Student: The target is Peptidase M15A C-terminal domain-containing protein, with this sequence: MNLTEHFTLAEMTISETAVRQGIDNTPSLAVIDNLKLTAATLEQIRTLVGKPIIVTSGYRSPAVNKAVGGASNSAHVLGLAADINVPGYTPKALANLIKDSGIQFDQLILEFDRWVHVGLAAGKLRNQLLTIRTGTGYMSGIV

The starting minibinder is: MKFLVKIYFEGFPEPKPVAISSEDELKEFIELLFSWLKFEGLTALITVEYNGKKLSLYFSKNR

This is the structural model for those sequences.
Amino acid sequence: MNLTEHFTLAEMTISETAVRQGIDNTPSLAVIDNLKLTAATLEQIRTLVGKPIIVTSGYRSPAVNKAVGGASNSAHVLGLAADINVPGYTPKALANLIKDSGIQFDQLILEFDRWVHVGLAAGKLRNQLLTIRTGTGYMSGIV
Amino acid sequence: MKFLVKIYFEGFPEPKPVAISSEDELKEFIELLFSWLKFEGLTALITVEYNGKKLSLYFSKNR
């Protein structure tokens, strides 16, 4: 199922943790609707960067999220987040490009210098910028 | 979508699919993907599907 031109339901729901641990990661219809919104934001990012995006994590069922140690209120559980890499950009360069673009998000997070987390919310979007590394907790901005 | 790239990371049984819009985009993506895999120290089998045809490429972090 194509959510948007370049993003499929399958790529937004594939989970290594789910496969390895035998956990069901099937999204509800409500989550699929949210994934359409997330995919639309990823289309804006794809246009911005001019390059294909690798989605490293999309939807996480509550069980998958628990298994990976995710926050209980993670936007991934609602289908409102994706972790991405773009070959051709470092994670920090990618985060800075999105930050300066005017693309609307709830959270943009540089995580461990290894990927970028893009999150939406059902209501008003905060456009919050965060960075996290091992041992730092969340830091404000893309640093 | 014109091309479907599937990235089979070593040790992960399901591929990460990436939709590609044109032949020029495909060529650039494959070059950048191999550079990215090298930098990250990852091994992967890459397949490219177009019009029922399939091409396979292999990248080894150690070779």

All structures and changes in binding here are computed predictions, not laboratory measurements.

What happens with K16L, E25A and L32T?

Tutor: Predicted binding is much weaker. In the starting binder, Lys16 on strand 2 hydrogen-bonds to the backbone of target Thr56. On the binder's helix, Glu25 pairs with target Arg46, and Leu32 rests against target Lys51, Pro87 and Gly88. This candidate cannot be placed reliably, so which change matters is unclear.

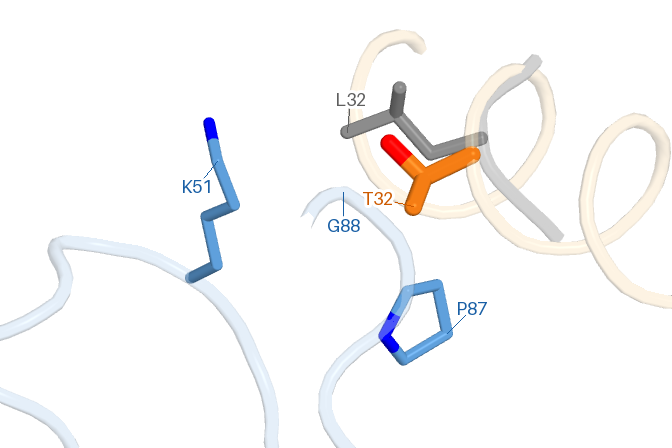
L32T, overlaid on the starting pose near target Lys51, Pro87 and Gly88, with the old side chain gray, the new one orange and target residues blue. Only one of the repeated predictions is pictured each time, with dashes for its possible hydrogen bonds; the text follows the consensus of the predictions, so the two can differ.

Student: What about E14V, K16R and A19T?

Tutor: Predicted binding becomes much stronger, and this is now the parent sequence. In the binder's loop, Val14 keeps glutamate's contact with target Val19 and adds target Ile14, a plausible hydrophobic match. Binder Arg16 hydrogen-bonds to the target backbone at Val55 as well as Thr56, while Thr19 makes the same contacts as alanine. Either gain could contribute.

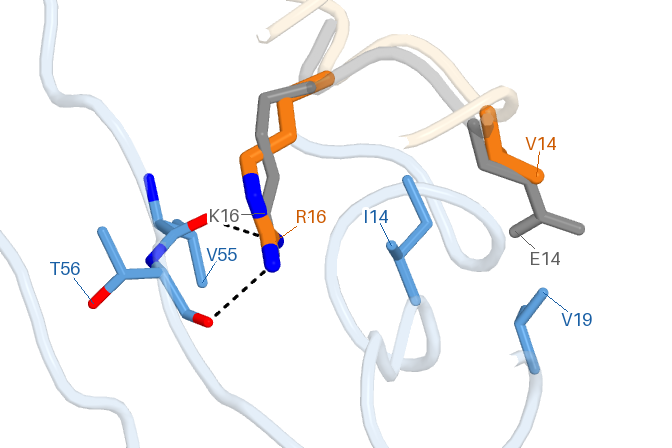
K16R and E14V beside target Ile14, Val19, Val55 and Thr56.

Student: How do T19S and E25I fare?

Tutor: They give much weaker predicted binding. The parent's Thr19 lies against target His6, and serine has one methyl group fewer to offer. Isoleucine cannot reproduce the salt bridge from binder Glu25 to target Arg46. Without a dependable model of the complex, neither explanation is established.

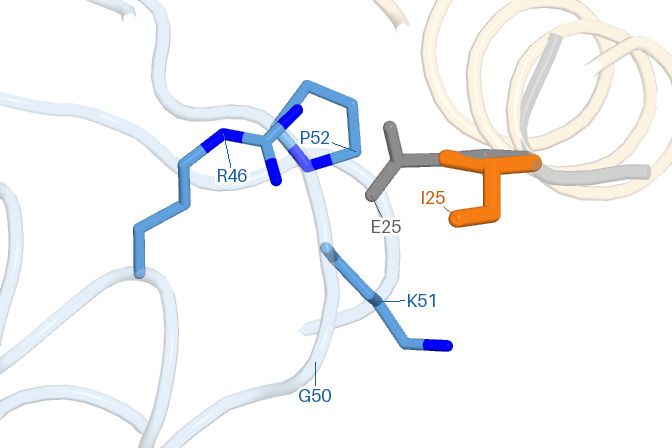
E25I, overlaid on the parent's pose near target Arg46, Lys51 and Pro52.

Student: And G11W with E25N?

Tutor: Predicted binding is essentially unchanged, so the parent sequence stays. Neither new residue holds a steady contact: binder position 11 loses its backbone hydrogen bond to target Arg20, and position 25 lets go of target Arg46 and Pro52. Binder Phe12 trades target Ile14 for Arg20. The salt bridge therefore seems dispensable, at least in this combination.

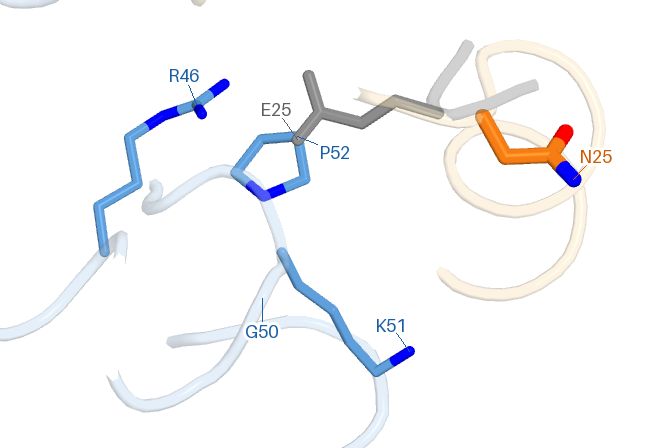
E25N beside target Arg46, Lys51 and Pro52.

Student: What do F12W, P15D and E28W do?

Tutor: They weaken predicted binding greatly. Binder Trp12 keeps phenylalanine's contact with target Glu16 but loses target Ile14, and Trp28 gives up a salt bridge to target Lys51. Binder Asp15, like proline, only grazes target Ile14. Losing proline's rigidity may also hurt, and new contacts nearby apparently do not compensate.

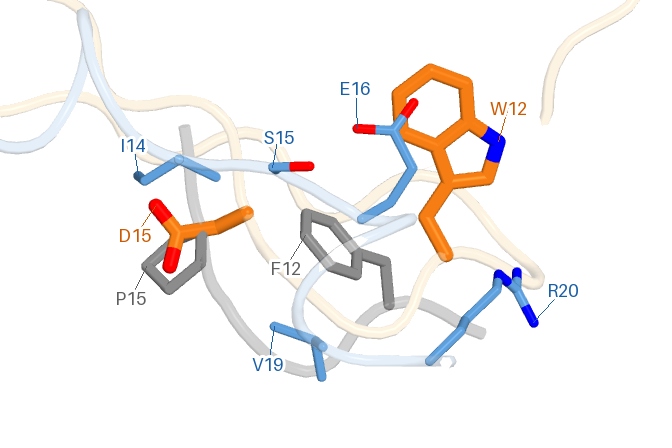
F12W and P15D near target Ile14, Glu16, Val19 and Arg20.

Student: What comes of V18E and L32K?

Tutor: Binding is predicted to be far weaker, with no trustworthy placement of the binder. The parent's Val18 sits at the edge of target Pro52, Ile53 and Ile54, a nonpolar patch likely to disfavor glutamate. Lysine at binder position 32 could also repel target Lys51.

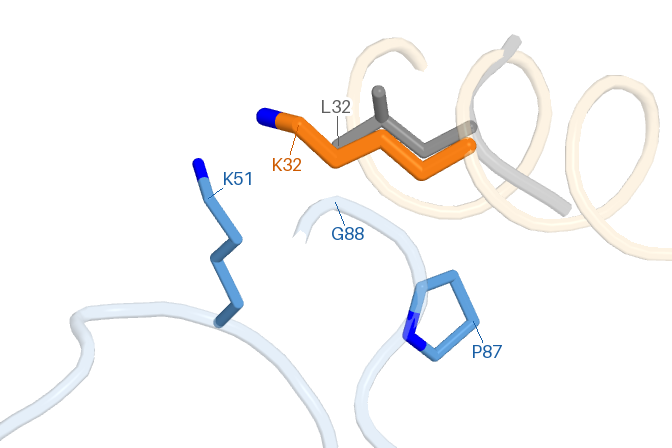
L32K, overlaid on the parent's pose near target Lys51, Pro87 and Gly88.

Student: How about P13I and L32D?

Tutor: Predicted binding is stronger, and both mutations enter the parent sequence. Binder Pro13 hardly reaches target Val19, whereas Ile13 lies against target Glu16, Val19 and Arg20. The binder's backbone at 13 and 14 now hydrogen-bonds to that glutamate; removing proline frees an amide, which may help. Binder Asp32 keeps contact with target Pro87 and Gly88 and takes over from binder Glu28 in pairing with target Lys51. The two contributions cannot be separated.

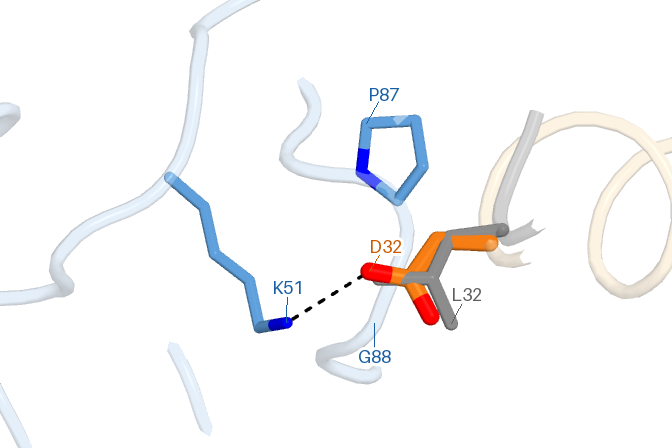
L32D beside target Lys51, Pro87 and Gly88.

Student: What follows from K2Q, I7W and V14L?

Tutor: Much weaker predicted binding. Binder Gln2 loses lysine's hydrogen bond to the backbone of target Glu5. Binder Trp7 still meets target Ile54, but Leu14 loses target Ser15, and neighboring Ile13 no longer nestles against target Glu16 and Arg20. The larger side chains may disturb a close fit.

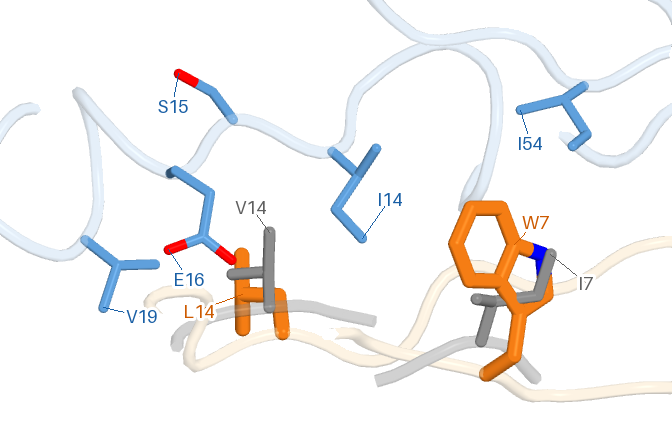
V14L and I7W with target Ile14, Ser15, Glu16, Val19 and Ile54.

Student: And K2A with P15L?

Tutor: Here predicted binding is far weaker. Binder Ala2 loses the bond to target Glu5. Binder Leu15 touches target Ile14 just as proline does, yet the loop loses backbone hydrogen bonds from Gly11 to target Arg20 and from Ile13 to target Glu16. Proline may hold this loop in shape.

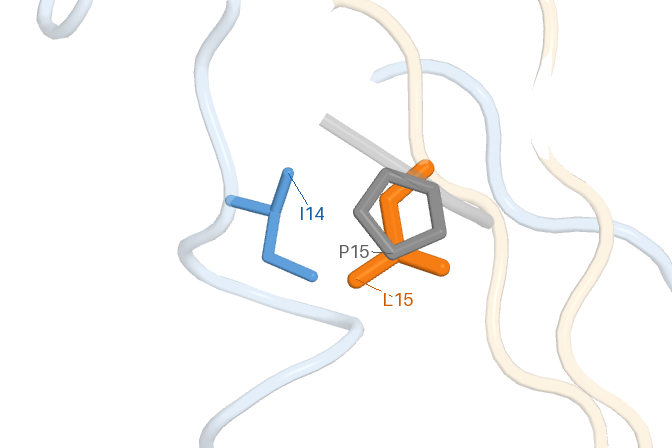
P15L beside target Ile14.

Student: What is predicted for P15W, P17Y and F29Y?

Tutor: Binding is expected to be much weaker. The parent's Pro15 and Pro17 touch target Ile14 and Glu11, respectively, while its Phe29 covers target Pro52, Ile54 and Pro87. Bulky replacements for the prolines, or a hydroxyl on that nonpolar patch, could be costly, but the candidate's position is too uncertain to tell.

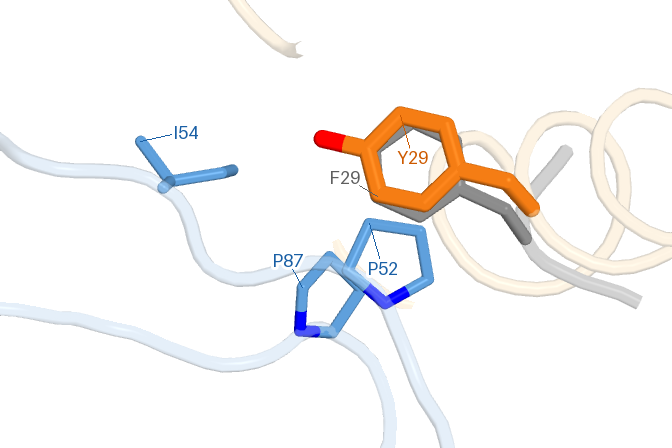
F29Y near target Pro52, Ile54 and Pro87.

Student: How does the candidate with I13Y, E25D and L33F compare?

Tutor: Its predicted binding is much weaker. Binder Tyr13 keeps the backbone hydrogen bond to target Glu16 but stops packing against it. The shorter Asp25 scarcely reaches target Arg46. Binder Phe33 fits more closely than leucine against target Ile54 and Pro87, so added packing does not guarantee an overall gain.

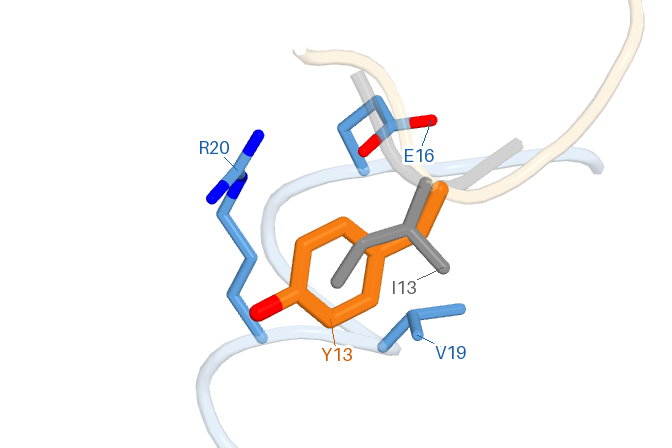
I13Y beside target Glu16, Val19 and Arg20.

Student: What about I13D, V14A and D32S?

Tutor: Together they make predicted binding far weaker. Binder Asp13 gains a salt bridge to target Arg20, but gives up isoleucine's packing and sits near the like charge of target Glu16. Binder Ala14 retains only its backbone hydrogen bond, and Ser32 loses the pairing with target Lys51. All three are plausible costs.

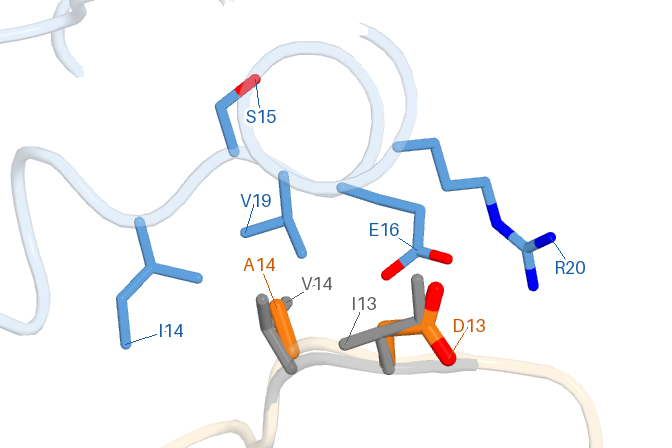
I13D and V14A near target Ile14, Glu16, Val19 and Arg20.

Student: And P15I, E25R and L33I?

Tutor: Predicted binding weakens sharply, and no reliable arrangement emerges. Binder Arg25 would put a positive charge beside target Arg46, where the parent has a salt bridge, and Ile15 may loosen the loop. The parent's Leu33 only brushes the target, so its contacts offer little explanation.

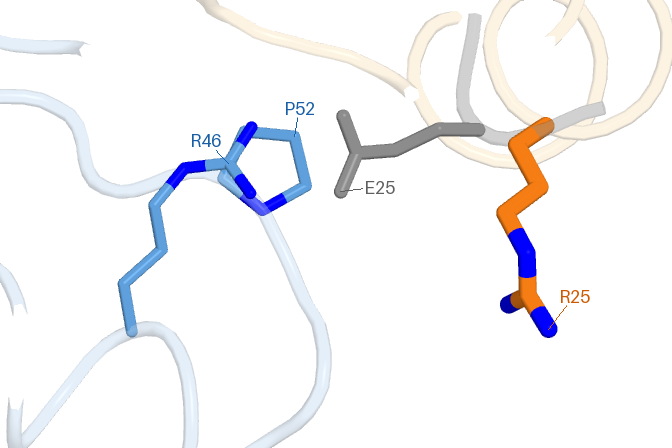
E25R, overlaid on the parent's pose near target Arg46 and Pro52.

Student: What happens with V14A, T19S and S21D?

Tutor: This candidate has weaker predicted binding. Binder Ser19 preserves threonine's contacts. Binder Asp21 keeps the hydrogen bond to target His6 and pairs with target Arg46, but approaches the target's negative Glu5. Binder Ala14 loses valine's packing against target Ile14, Ser15, Glu16 and Val19, suggesting that alanine is too small.

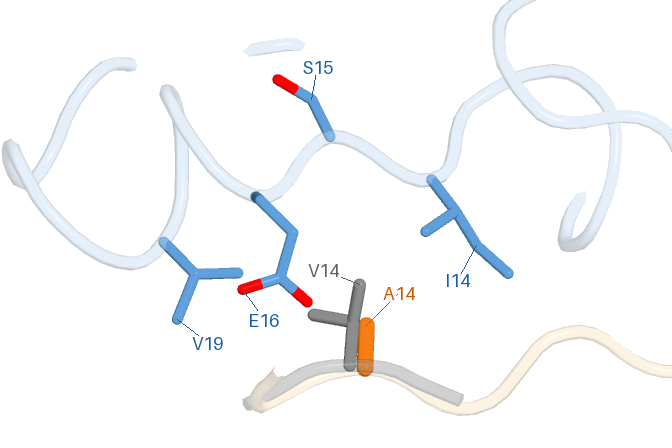
V14A beside target Ile14, Ser15, Glu16 and Val19.

Student: What is the effect of G11Q, T19N and D32N?

Tutor: The prediction is for much weaker binding. Binder Gln11 keeps the backbone bond to target Arg20, and Asn19 adds a hydrogen bond to the backbone of target His6. Neutral Asn32 loses the salt bridge to target Lys51, although binder Glu28 picks it up. Some contacts with target Glu5, Ser15 and Thr56 also disappear, but nothing clearly explains so large a drop.

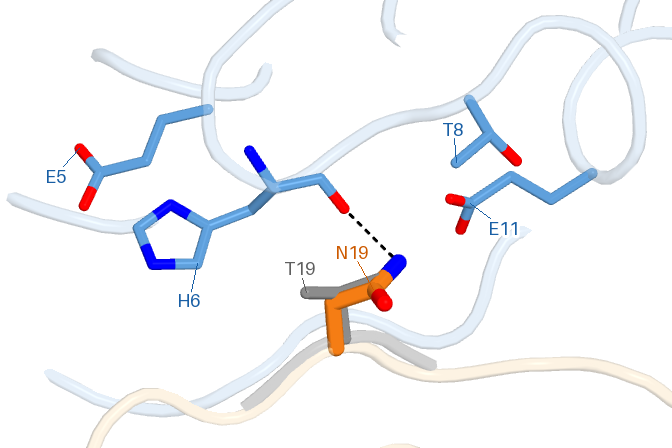
T19N near target Glu5, His6, Thr8 and Glu11.

Student: How do F12K, P17L and E40W fare?

Tutor: Predicted binding is stronger, and all three are kept. Binder Leu17 extends proline's contact with target Glu11 to Ala10. Binder Trp40 exchanges a salt bridge with target Arg114 for packing against that arginine and target Pro91. Binder Lys12 touches target Glu16, as phenylalanine does in the parent. The broader packing may outweigh losses such as the backbone bond from binder Thr19 to target Arg46, though no single mutation can be credited.

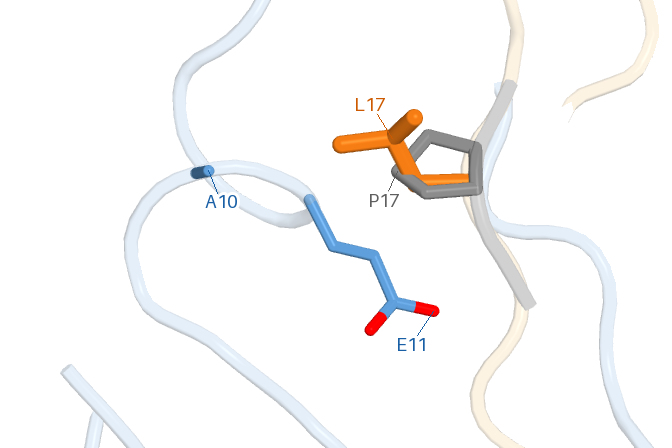
P17L beside target Ala10 and Glu11.

Student: Which candidate is best overall?

Tutor: That one, with a confidently modelled interface and much stronger predicted binding than the start. It carries F12K, P13I, E14V, K16R, P17L, A19T, L32D and E40W: MKFLVKIYFEGKIVPRLVTISSEDELKEFIEDLFSWLKFWGLTALITVEYNGKKLSLYFSKNR

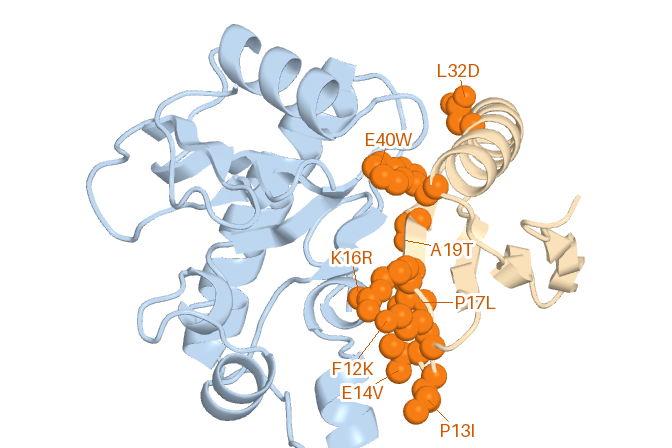
The whole final complex, with the target pale blue, the binder pale orange and side chains that differ from the start as orange spheres.

Student: So what does this target want from a binder?

Tutor: Because the mutations come in groups, each preference is an inference. The predictions favor a binder loop with medium-sized hydrophobic residues, Ile13 and Val14, against the target stretch from Ile14 to Arg20, with backbone hydrogen bonds to target Glu16 and binder Pro15 probably setting the shape. Along strand 2, they favor Arg16 as a donor to the backbone of target Thr56, Leu17 against target Ala10 and Glu11, and Thr19 against target His6.

On the binder's helix, the favored design keeps aromatic Phe29 and Trp36 around target Pro87, places acidic Asp32 beside target Lys51, and lays Trp40 against target Pro91 and Arg114. Binder Glu25 pairs with target Arg46, although one candidate tolerates asparagine there.

The predictions disfavor candidates that replace binder Pro15, shrink or enlarge Val14, put a charge at position 18, or bring like charges near target Glu16, Arg46 or Lys51.